Q: The target is acylphosphatase from Novosphingobium: MVQCCRVVISGRVQGVFFREWTVGVARELGVTGWVRNCSDGTVEVKAMGAPHLLDQFTARLREGSPASQVTAVQVESPAPEDFRGSSRRQTV

The starting binder is a nanobody, numbered sequentially along its chain: EVQLQASGGGLVQAGGSLRLSCAASRSLSSLLWTGWYRQAPGKQRELVASIYDDGDTDYPDSVKGRFAISRDNAENTVYLQMNSLKPEDTAVYYCNTIDFRFDEFWGQGTQVTVSS

Backbone model:
């Protein structure tokens, strides 16, 4: 069973290789999705996988990359939309 | 499946410049990011530059201000401009890319040698 979530990570999370770190964690867990920097200073992740792997993934996002300082992780479980690799970047 | 071809390495004197190229077999807009790594003998491979699908870039402190990553979407090619080269920059340089499914693909290495 596959679920999806949207995660917004706040703190010192840009310019610290957070996106690269996030993809590394996702690959370890078998989670797929998408990650980007947002103009408000946050990092946004849309992730898809088994529910328990998404729970592990979001728990890891609270740790963050070594140079980061995560202050908040907001998790939303939106209804499934097109996550299947179409380009879904927001404009900066 | 993405194939990457890295080129442009060579021998250069300290303080000199080189430009590396990484040609991709598929549109750069279909990839989440492309990056350059380097590996010196006996050392771990390290990331030295990333460029994302939206044009955002990132660098570690060791190369910040000296290296610049860029891309040409018409040529499906990512470039690494390396300026003010130091002997410590001597390594094999690899490009890699990540797609929107988080699949990772690697190019062949290209040797950069910086002599004092």
């Amino acid at each position: 069973m596959v679920q999806c979530c949207r995660v917004v990570i706040s703190g010192r999370v840009q310019g610290v290789f957070f996106r690269e770190w996030t993809v590394g964690v996702a690959r370890e867990l078998g989670v797929t999705g998408w990650v980007r920097n947002c103009s408000d200073g946050t990092v946004e992740v849309k992730a898809m996988g088994a529910p328990h792997l998404l729970d592990q993934f979001t728990a890891r996002l609270r740790e963050g990359s070594p140079a980061s300082q995560v202050t908040a992780v907001q998790v939303e479980s939106p209804a499934p939309e097109d996550f299947r690799g179409s380009s879904r970047r927001q404009t900066v | 499946e993405v194939q990457l071809q890295a080129s442009g390495g060579g021998l250069v004197q300290a303080g000199g410049s080189l430009r590396l190229s990484c040609a991709a077999s598929r549109s750069l807009s279909s990839l989440l990011w492309t990056g350059w790594y380097r590996q010196a003998p006996g050392k771990q491979r390290e990331l030295v530059a990333s460029i994302y699908d939206d044009g955002d870039t990132d660098y570690p402190d060791s190369v910040k201000g000296r290296f610049a990553i860029s891309r040409d979407n018409a040529e499906n090619t990512v470039y690494l401009q390396m300026n003010s080269l130091k002997p410590e920059d001597t390594a094999v340089y690899y490009c890699n890319t990540i797609d929107f499914r988080f699949d990772e693909f690697w190019g062949q290495g290209t040797q950069v040698t910086v002599s004092s």

A: Every structure and binding outcome here is a prediction from a modelled interface, not a measurement.

Q: How does Ser29Asp + Tyr52Trp, in the binder's CDR1 and CDR2 loops, rate as a modification?

A: The starting design has no reliable placement on the target, so the old residues' contacts are unknown. The change is predicted to be beneficial, and this variant becomes the incumbent. Trp52 lies against target Arg19, Glu20, Val23 and Val35, while Asp29 makes no consistent contact. The larger ring may provide an anchor between helix and strand, though neither mutation is tested alone.

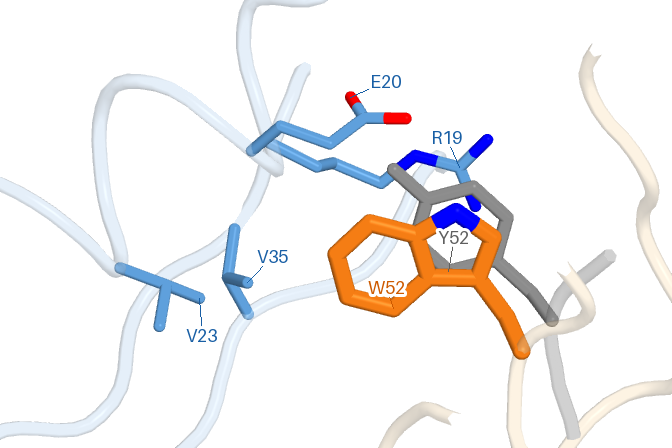
Tyr52Trp near target Arg19, Glu20, Val23 and Val35, with the old side chain gray, the new one orange and target residues blue. These views use one predicted model apiece and draw its polar contacts as dashes; only those that persist from model to model count as bonds in the text.

Q: Binder Leu32 rests on target Trp34, and Arg101 in CDR3 grazes target Thr32 and Gly33. Does Leu32Val + Arg101Phe damage binding?

A: It does; predicted binding suffers badly, and the incumbent stays. No dependable complex emerges. Valine may be too short to reach Trp34, but the new phenylalanine could equally be responsible.

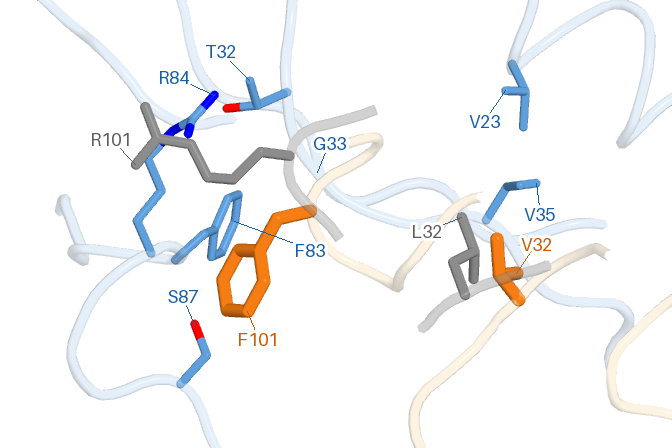
Leu32Val + Arg101Phe, with target residues including Val23, Thr32, Gly33 and Val35.

Q: Binder Asp54 brushes target Arg19. Binder Phe102 nestles among target Val23, Ala26, Thr32, Gly33 and Trp34, and its backbone hydrogen-bonds to Arg27. Is Asp54Ile + Phe102His neutral?

A: No, it is predicted to be strongly detrimental and is dropped. The binder loses its defined position. Histidine, smaller and more polar, may suit that largely nonpolar patch poorly, and isoleucine removes a negative charge near Arg19.

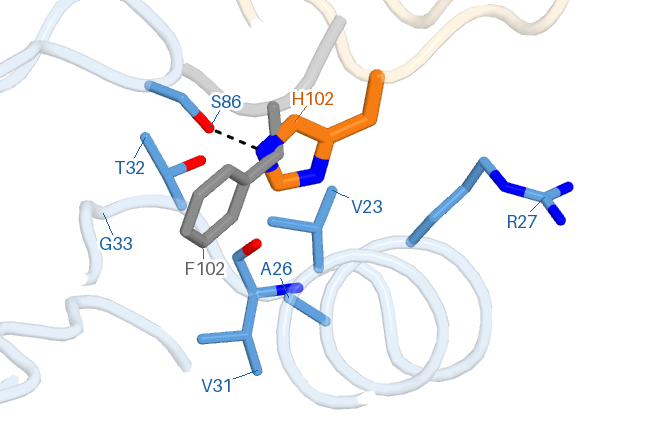
Phe102His, with target residues including Val23, Ala26, Arg27 and Gly33.

Q: Binder Ile98 shares target Val23 with Phe102. Which way does affinity move with Ile98Tyr + Phe102Trp?

A: Sharply downward in the prediction, so the incumbent stands. The variant cannot be placed with confidence. Enlarging both side chains beside the same valine may overcrowd the site.

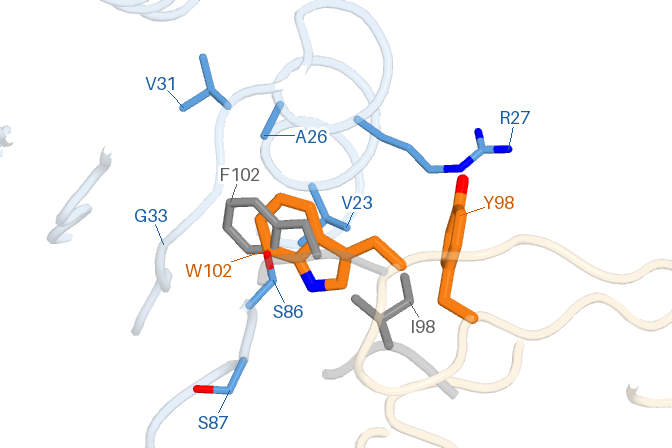
Ile98Tyr + Phe102Trp, with target residues including Val23, Ala26, Arg27 and Val31.

Q: Back to binder Leu32, on target Trp34, and binder Arg101, at the edge of target Thr32 and Gly33. Is Leu32Met + Arg101Asn a help, a hindrance or neither?

A: A large help to predicted binding, and both mutations are carried forward. Met32 reaches target Val35 as well as Trp34. Asn101 settles against Thr32, binder residues 101 and 102 both form backbone-to-backbone hydrogen bonds with Gly33, and Phe102 gains Val35. Target Arg19 trades its salt bridge with binder Asp58 for one with Asp54, while binder Trp52 loses Val23. Flexible methionine and compact asparagine plausibly let the loops sit closer to the target's strand, though their contributions cannot be separated.

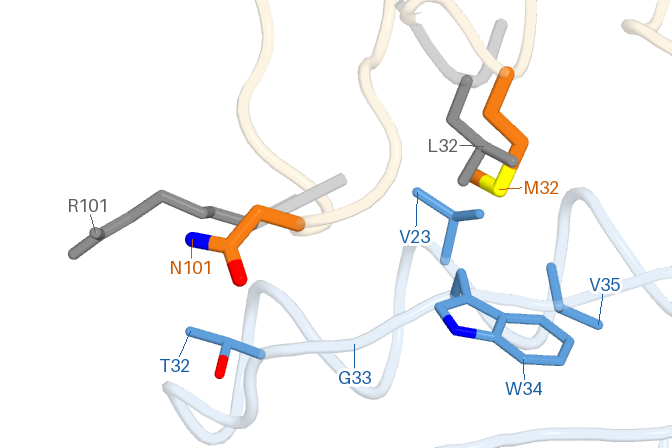
Leu32Met + Arg101Asn, with target Val23, Thr32, Gly33, Trp34 and Val35.

Q: Binder Asp29 now skims target Arg89, and Phe102 sits between the target's helix and strand. What does Asp29Gln + Phe102Trp do to affinity?

A: It greatly reduces the expected affinity and is discarded. The model finds no convincing arrangement. Both variants carrying Trp102 fare this way, which suggests the ring is too large, although each has a second mutation.

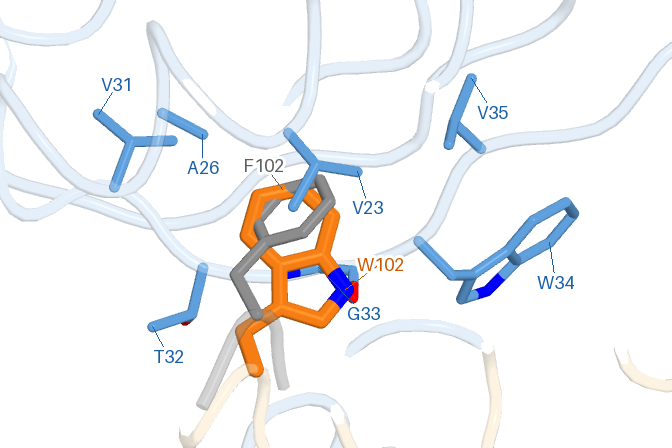
Phe102Trp, with target Val23, Ala26 and Val31 through Val35.

Q: Rate Phe102Leu alone, replacing the binder ring that spans target Val23, Ala26 and Thr32 through Val35.

A: Harmful, by the prediction, so Phe102 stays. Leucine keeps the backbone hydrogen bond to target Arg27 and leans on that residue, but gives up the ring's contacts and the bond to Gly33. Binder Trp33 and Ser50 gain hydrogen bonds to target Glu20, while binder Met32, Asp54 and Phe100 lose their links to Val35, Arg19 and Trp34, respectively. The ring seems to set how the whole binder sits.

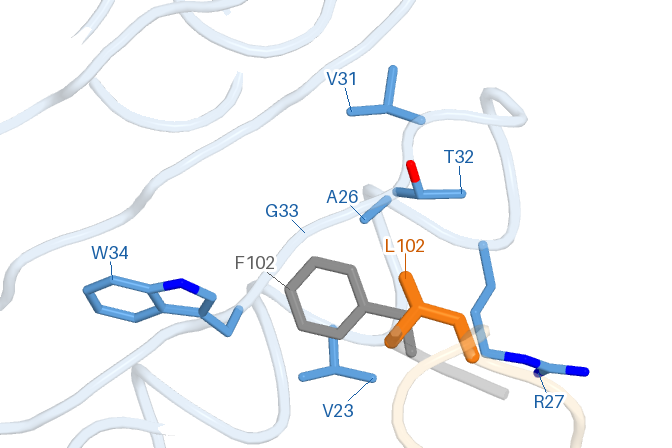
Phe102Leu, with target Val23, Ala26, Arg27 and Val31 through Trp34.

Q: Binder Asp58, in CDR2, lies against target Phe17 and close to Glu20. Does Asp58Ala damage binding?

A: It doesn't; modelled binding improves, making this the incumbent. Alanine keeps only a glancing contact with Phe17, so the gain probably comes from removing repulsion between neighbouring negative charges.

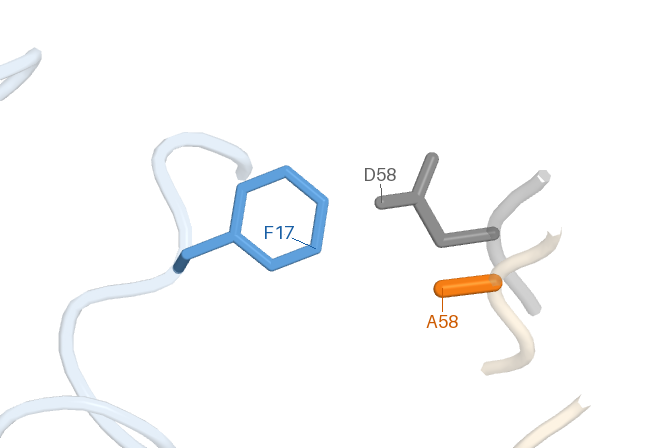
Asp58Ala beside target Phe17.

Q: In CDR3, Asp103 lightly touches target Arg27, while Glu104 rests against it and forms a salt bridge. Is Asp103Arg + Glu104Ser neutral?

A: No, it is predicted to be beneficial, and both mutations are kept. The new residues only graze Arg27, so the salt bridge is gone, but binder Asn101 gains a hydrogen bond to the backbone of target Gly33. A small adjustment of the loop may outweigh the lost charge pair; the contacts do not fully explain the result.

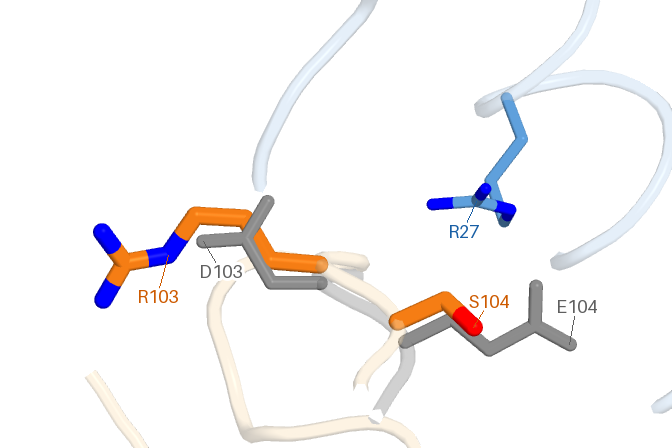
Asp103Arg + Glu104Ser beside target Arg27.

Q: Binder Phe100 contacts target Trp34 and Arg88, and Phe102 still spans helix and strand. Where does affinity go with Phe100Glu + Phe102Gln?

A: Steeply downward, as computed, and the incumbent holds. No trustworthy binding mode remains, probably because polar side chains cannot replace the nonpolar surface of the rings.

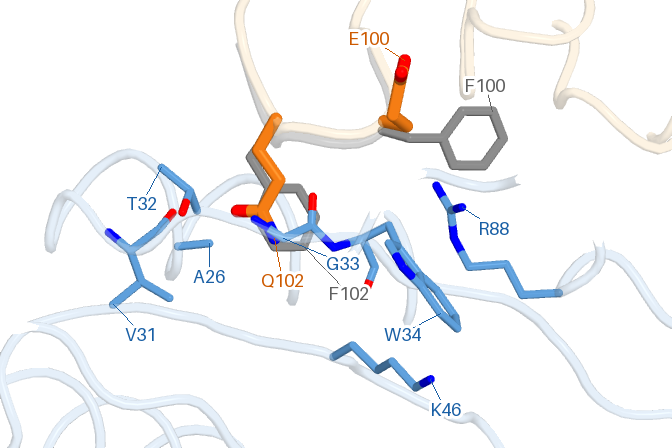
Phe100Glu + Phe102Gln laid onto the earlier design's pose, with target residues including Ala26, Trp34 and Arg88.

Q: Binder Trp52 covers target Arg19, Glu20 and Val35 and hydrogen-bonds to Glu20, while binder Asp56 forms a salt bridge with Arg19. What is the verdict on Trp52Tyr + Asp56Gly?

A: A major hindrance to predicted binding, so it is not kept. The binder's position becomes uncertain. Tyrosine offers less surface, while glycine removes a charge and may loosen CDR2; either could account for the loss.

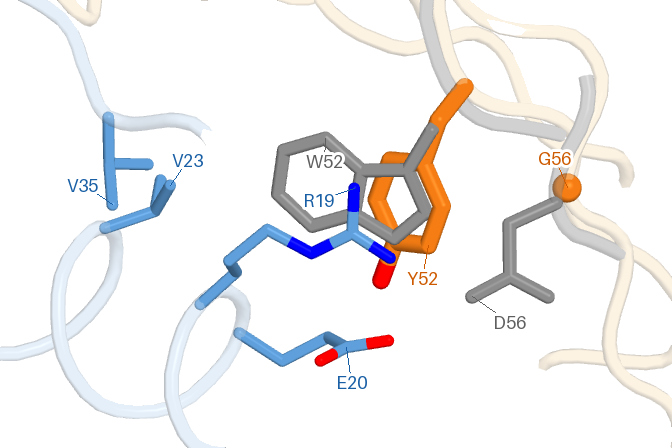
Trp52Tyr + Asp56Gly laid onto the earlier design's pose, with target Arg19, Glu20, Val23 and Val35.

Q: Binder Asp53 just reaches target Arg89, and Phe100 lies on target Trp34 and Arg88. What does Asp53Gly + Phe100Val do to affinity?

A: It reduces predicted affinity severely, leaving the incumbent in place. The modelled complex is unreliable. Valine probably cannot cover what the ring does, and glycine may add unwanted flexibility.

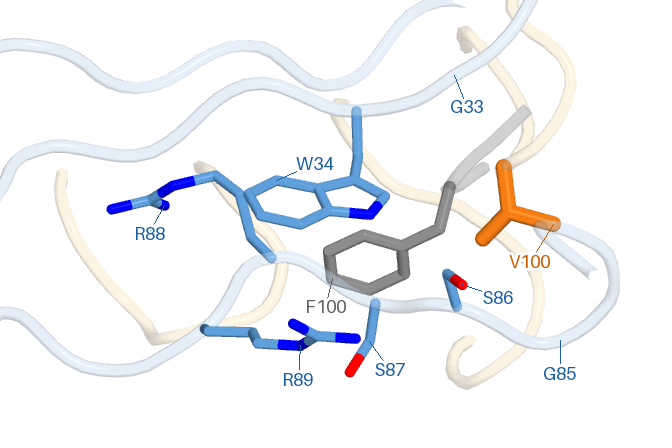
Phe100Val, with target residues including Gly33, Trp34, Arg88 and Arg89.

Q: Binder Asp54 forms a salt bridge with target Arg19, and Ile98 touches target Val23. Rate Asp54Ser + Ile98Leu.

A: Very harmful, according to the prediction, and it is dropped. There is no clear placement to inspect. Serine cannot supply the charge for the bridge, and leucine, although the same size as isoleucine, branches differently and may fit less well.

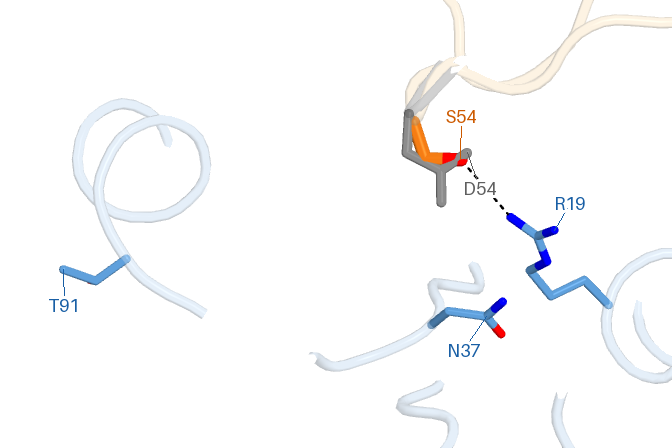
Asp54Ser, with target Arg19, Asn37 and Thr91.

Q: Binder Asn101 sits against target Thr32 and hydrogen-bonds to Gly33, next to Phe102 in its niche. Does Asn101Val + Phe102Tyr damage binding?

A: It does; computed binding suffers greatly, and neither mutation is kept. The variant has no settled orientation. Valine's side chain cannot hydrogen-bond, and tyrosine's hydroxyl may lack room or a polar partner.

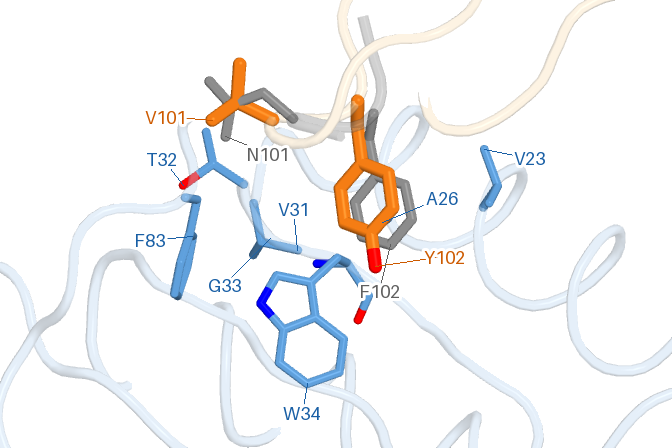
Asn101Val + Phe102Tyr, with target residues including Val23, Ala26, Thr32 and Gly33.

Q: Binder Met32 lies along target Trp34 and Val35, and Asp99 brushes target Gly33. Is Met32Ile + Asp99Ile neutral?

A: No, it is predicted to be highly detrimental, so the incumbent remains. No credible complex results. Isoleucine branches near the backbone and may lack methionine's reach, while Asp99 might help shape CDR3 in a way its target contacts do not reveal.

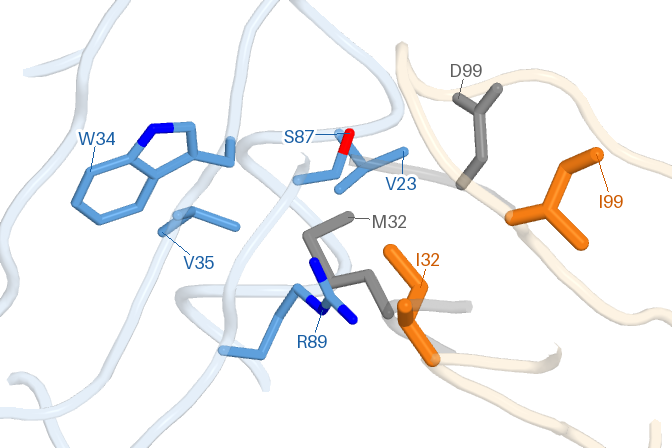
Met32Ile + Asp99Ile, with target residues including Val23, Trp34 and Val35.

Q: Binder Trp52 meets target Arg19, Glu20 and Val35, and Phe102 fills the space from target Ala26 across to the strand. Which way does affinity move with Trp52Asp + Phe102Gln?

A: Far downward in the model, and the variant is set aside. Its position cannot be resolved. Both aromatic surfaces disappear, and aspartate would probably put a negative charge near Glu20.

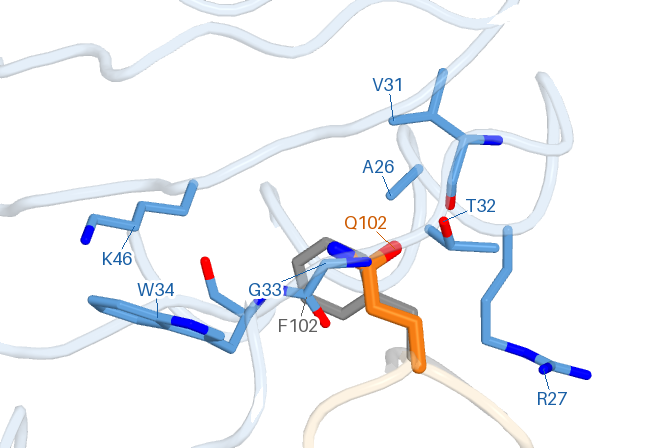
Phe102Gln laid onto the earlier design's pose, with target residues including Ala26, Arg27, Gly33 and Trp34.

Q: Binder Phe102 touches target Val23, Ala26 and Thr32 through Val35, with backbone bonds to Arg27 and Gly33. Is Phe102Ile alone a help, a hindrance or neither?

A: A hindrance to expected binding, so phenylalanine is retained. Isoleucine contacts only Arg27 and Gly33, keeping the backbone bond to the latter. Binder Asn101 also loses Thr32 and its extra hydrogen bond to Gly33. As with leucine, being hydrophobic seems insufficient without the flat ring.

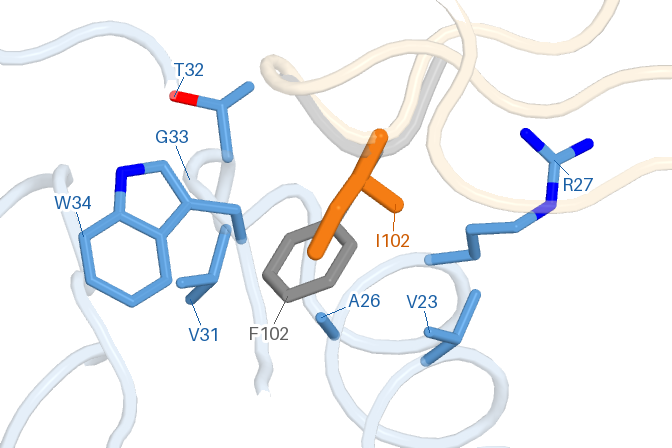
Phe102Ile, with target Val23, Ala26, Arg27 and Val31 through Trp34.

Q: Which design comes out best overall?

A: The one carrying Ser29Asp + Leu32Met + Tyr52Trp + Asp58Ala + Arg101Asn + Asp103Arg + Glu104Ser. It has a confidently modelled interface and is predicted to bind far better than the start. Its sequence is: EVQLQASGGGLVQAGGSLRLSCAASRSLDSLMWTGWYRQAPGKQRELVASIWDDGDTAYPDSVKGRFAISRDNAENTVYLQMNSLKPEDTAVYYCNTIDFNFRSFWGQGTQVTVSS

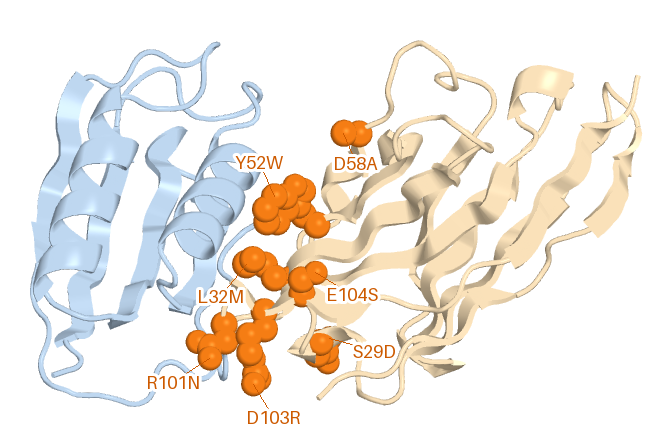
The final complex, with the target pale blue, the binder pale orange and side chains that differ from the start as orange spheres.

Q: What does this target want from a binder?

A: The predictions favor phenylalanine at binder position 102, between the target's helix at Val23 and Ala26 and its strand from Thr32 to Val35. Single mutations support that choice, as they do alanine over aspartate at 58, near target Glu20.

The other preferences rest on paired mutations and are less certain. They include compact, polar Asn101 bonding to target Gly33, flexible Met32 and aromatic Phe100 around target Trp34, and nonpolar Ile98 on target Val23. In CDR2, they include a broad Trp52 over target Arg19 and Glu20, with acidic residues at 54 and 56 pairing with Arg19. A salt bridge to target Arg27 appears dispensable.

The predictions argue against aliphatic, polar or bulkier replacements at 102, shrinking the rings at 52 and 100, stripping away Arg19's acidic partners, and placing negative charge beside Glu20.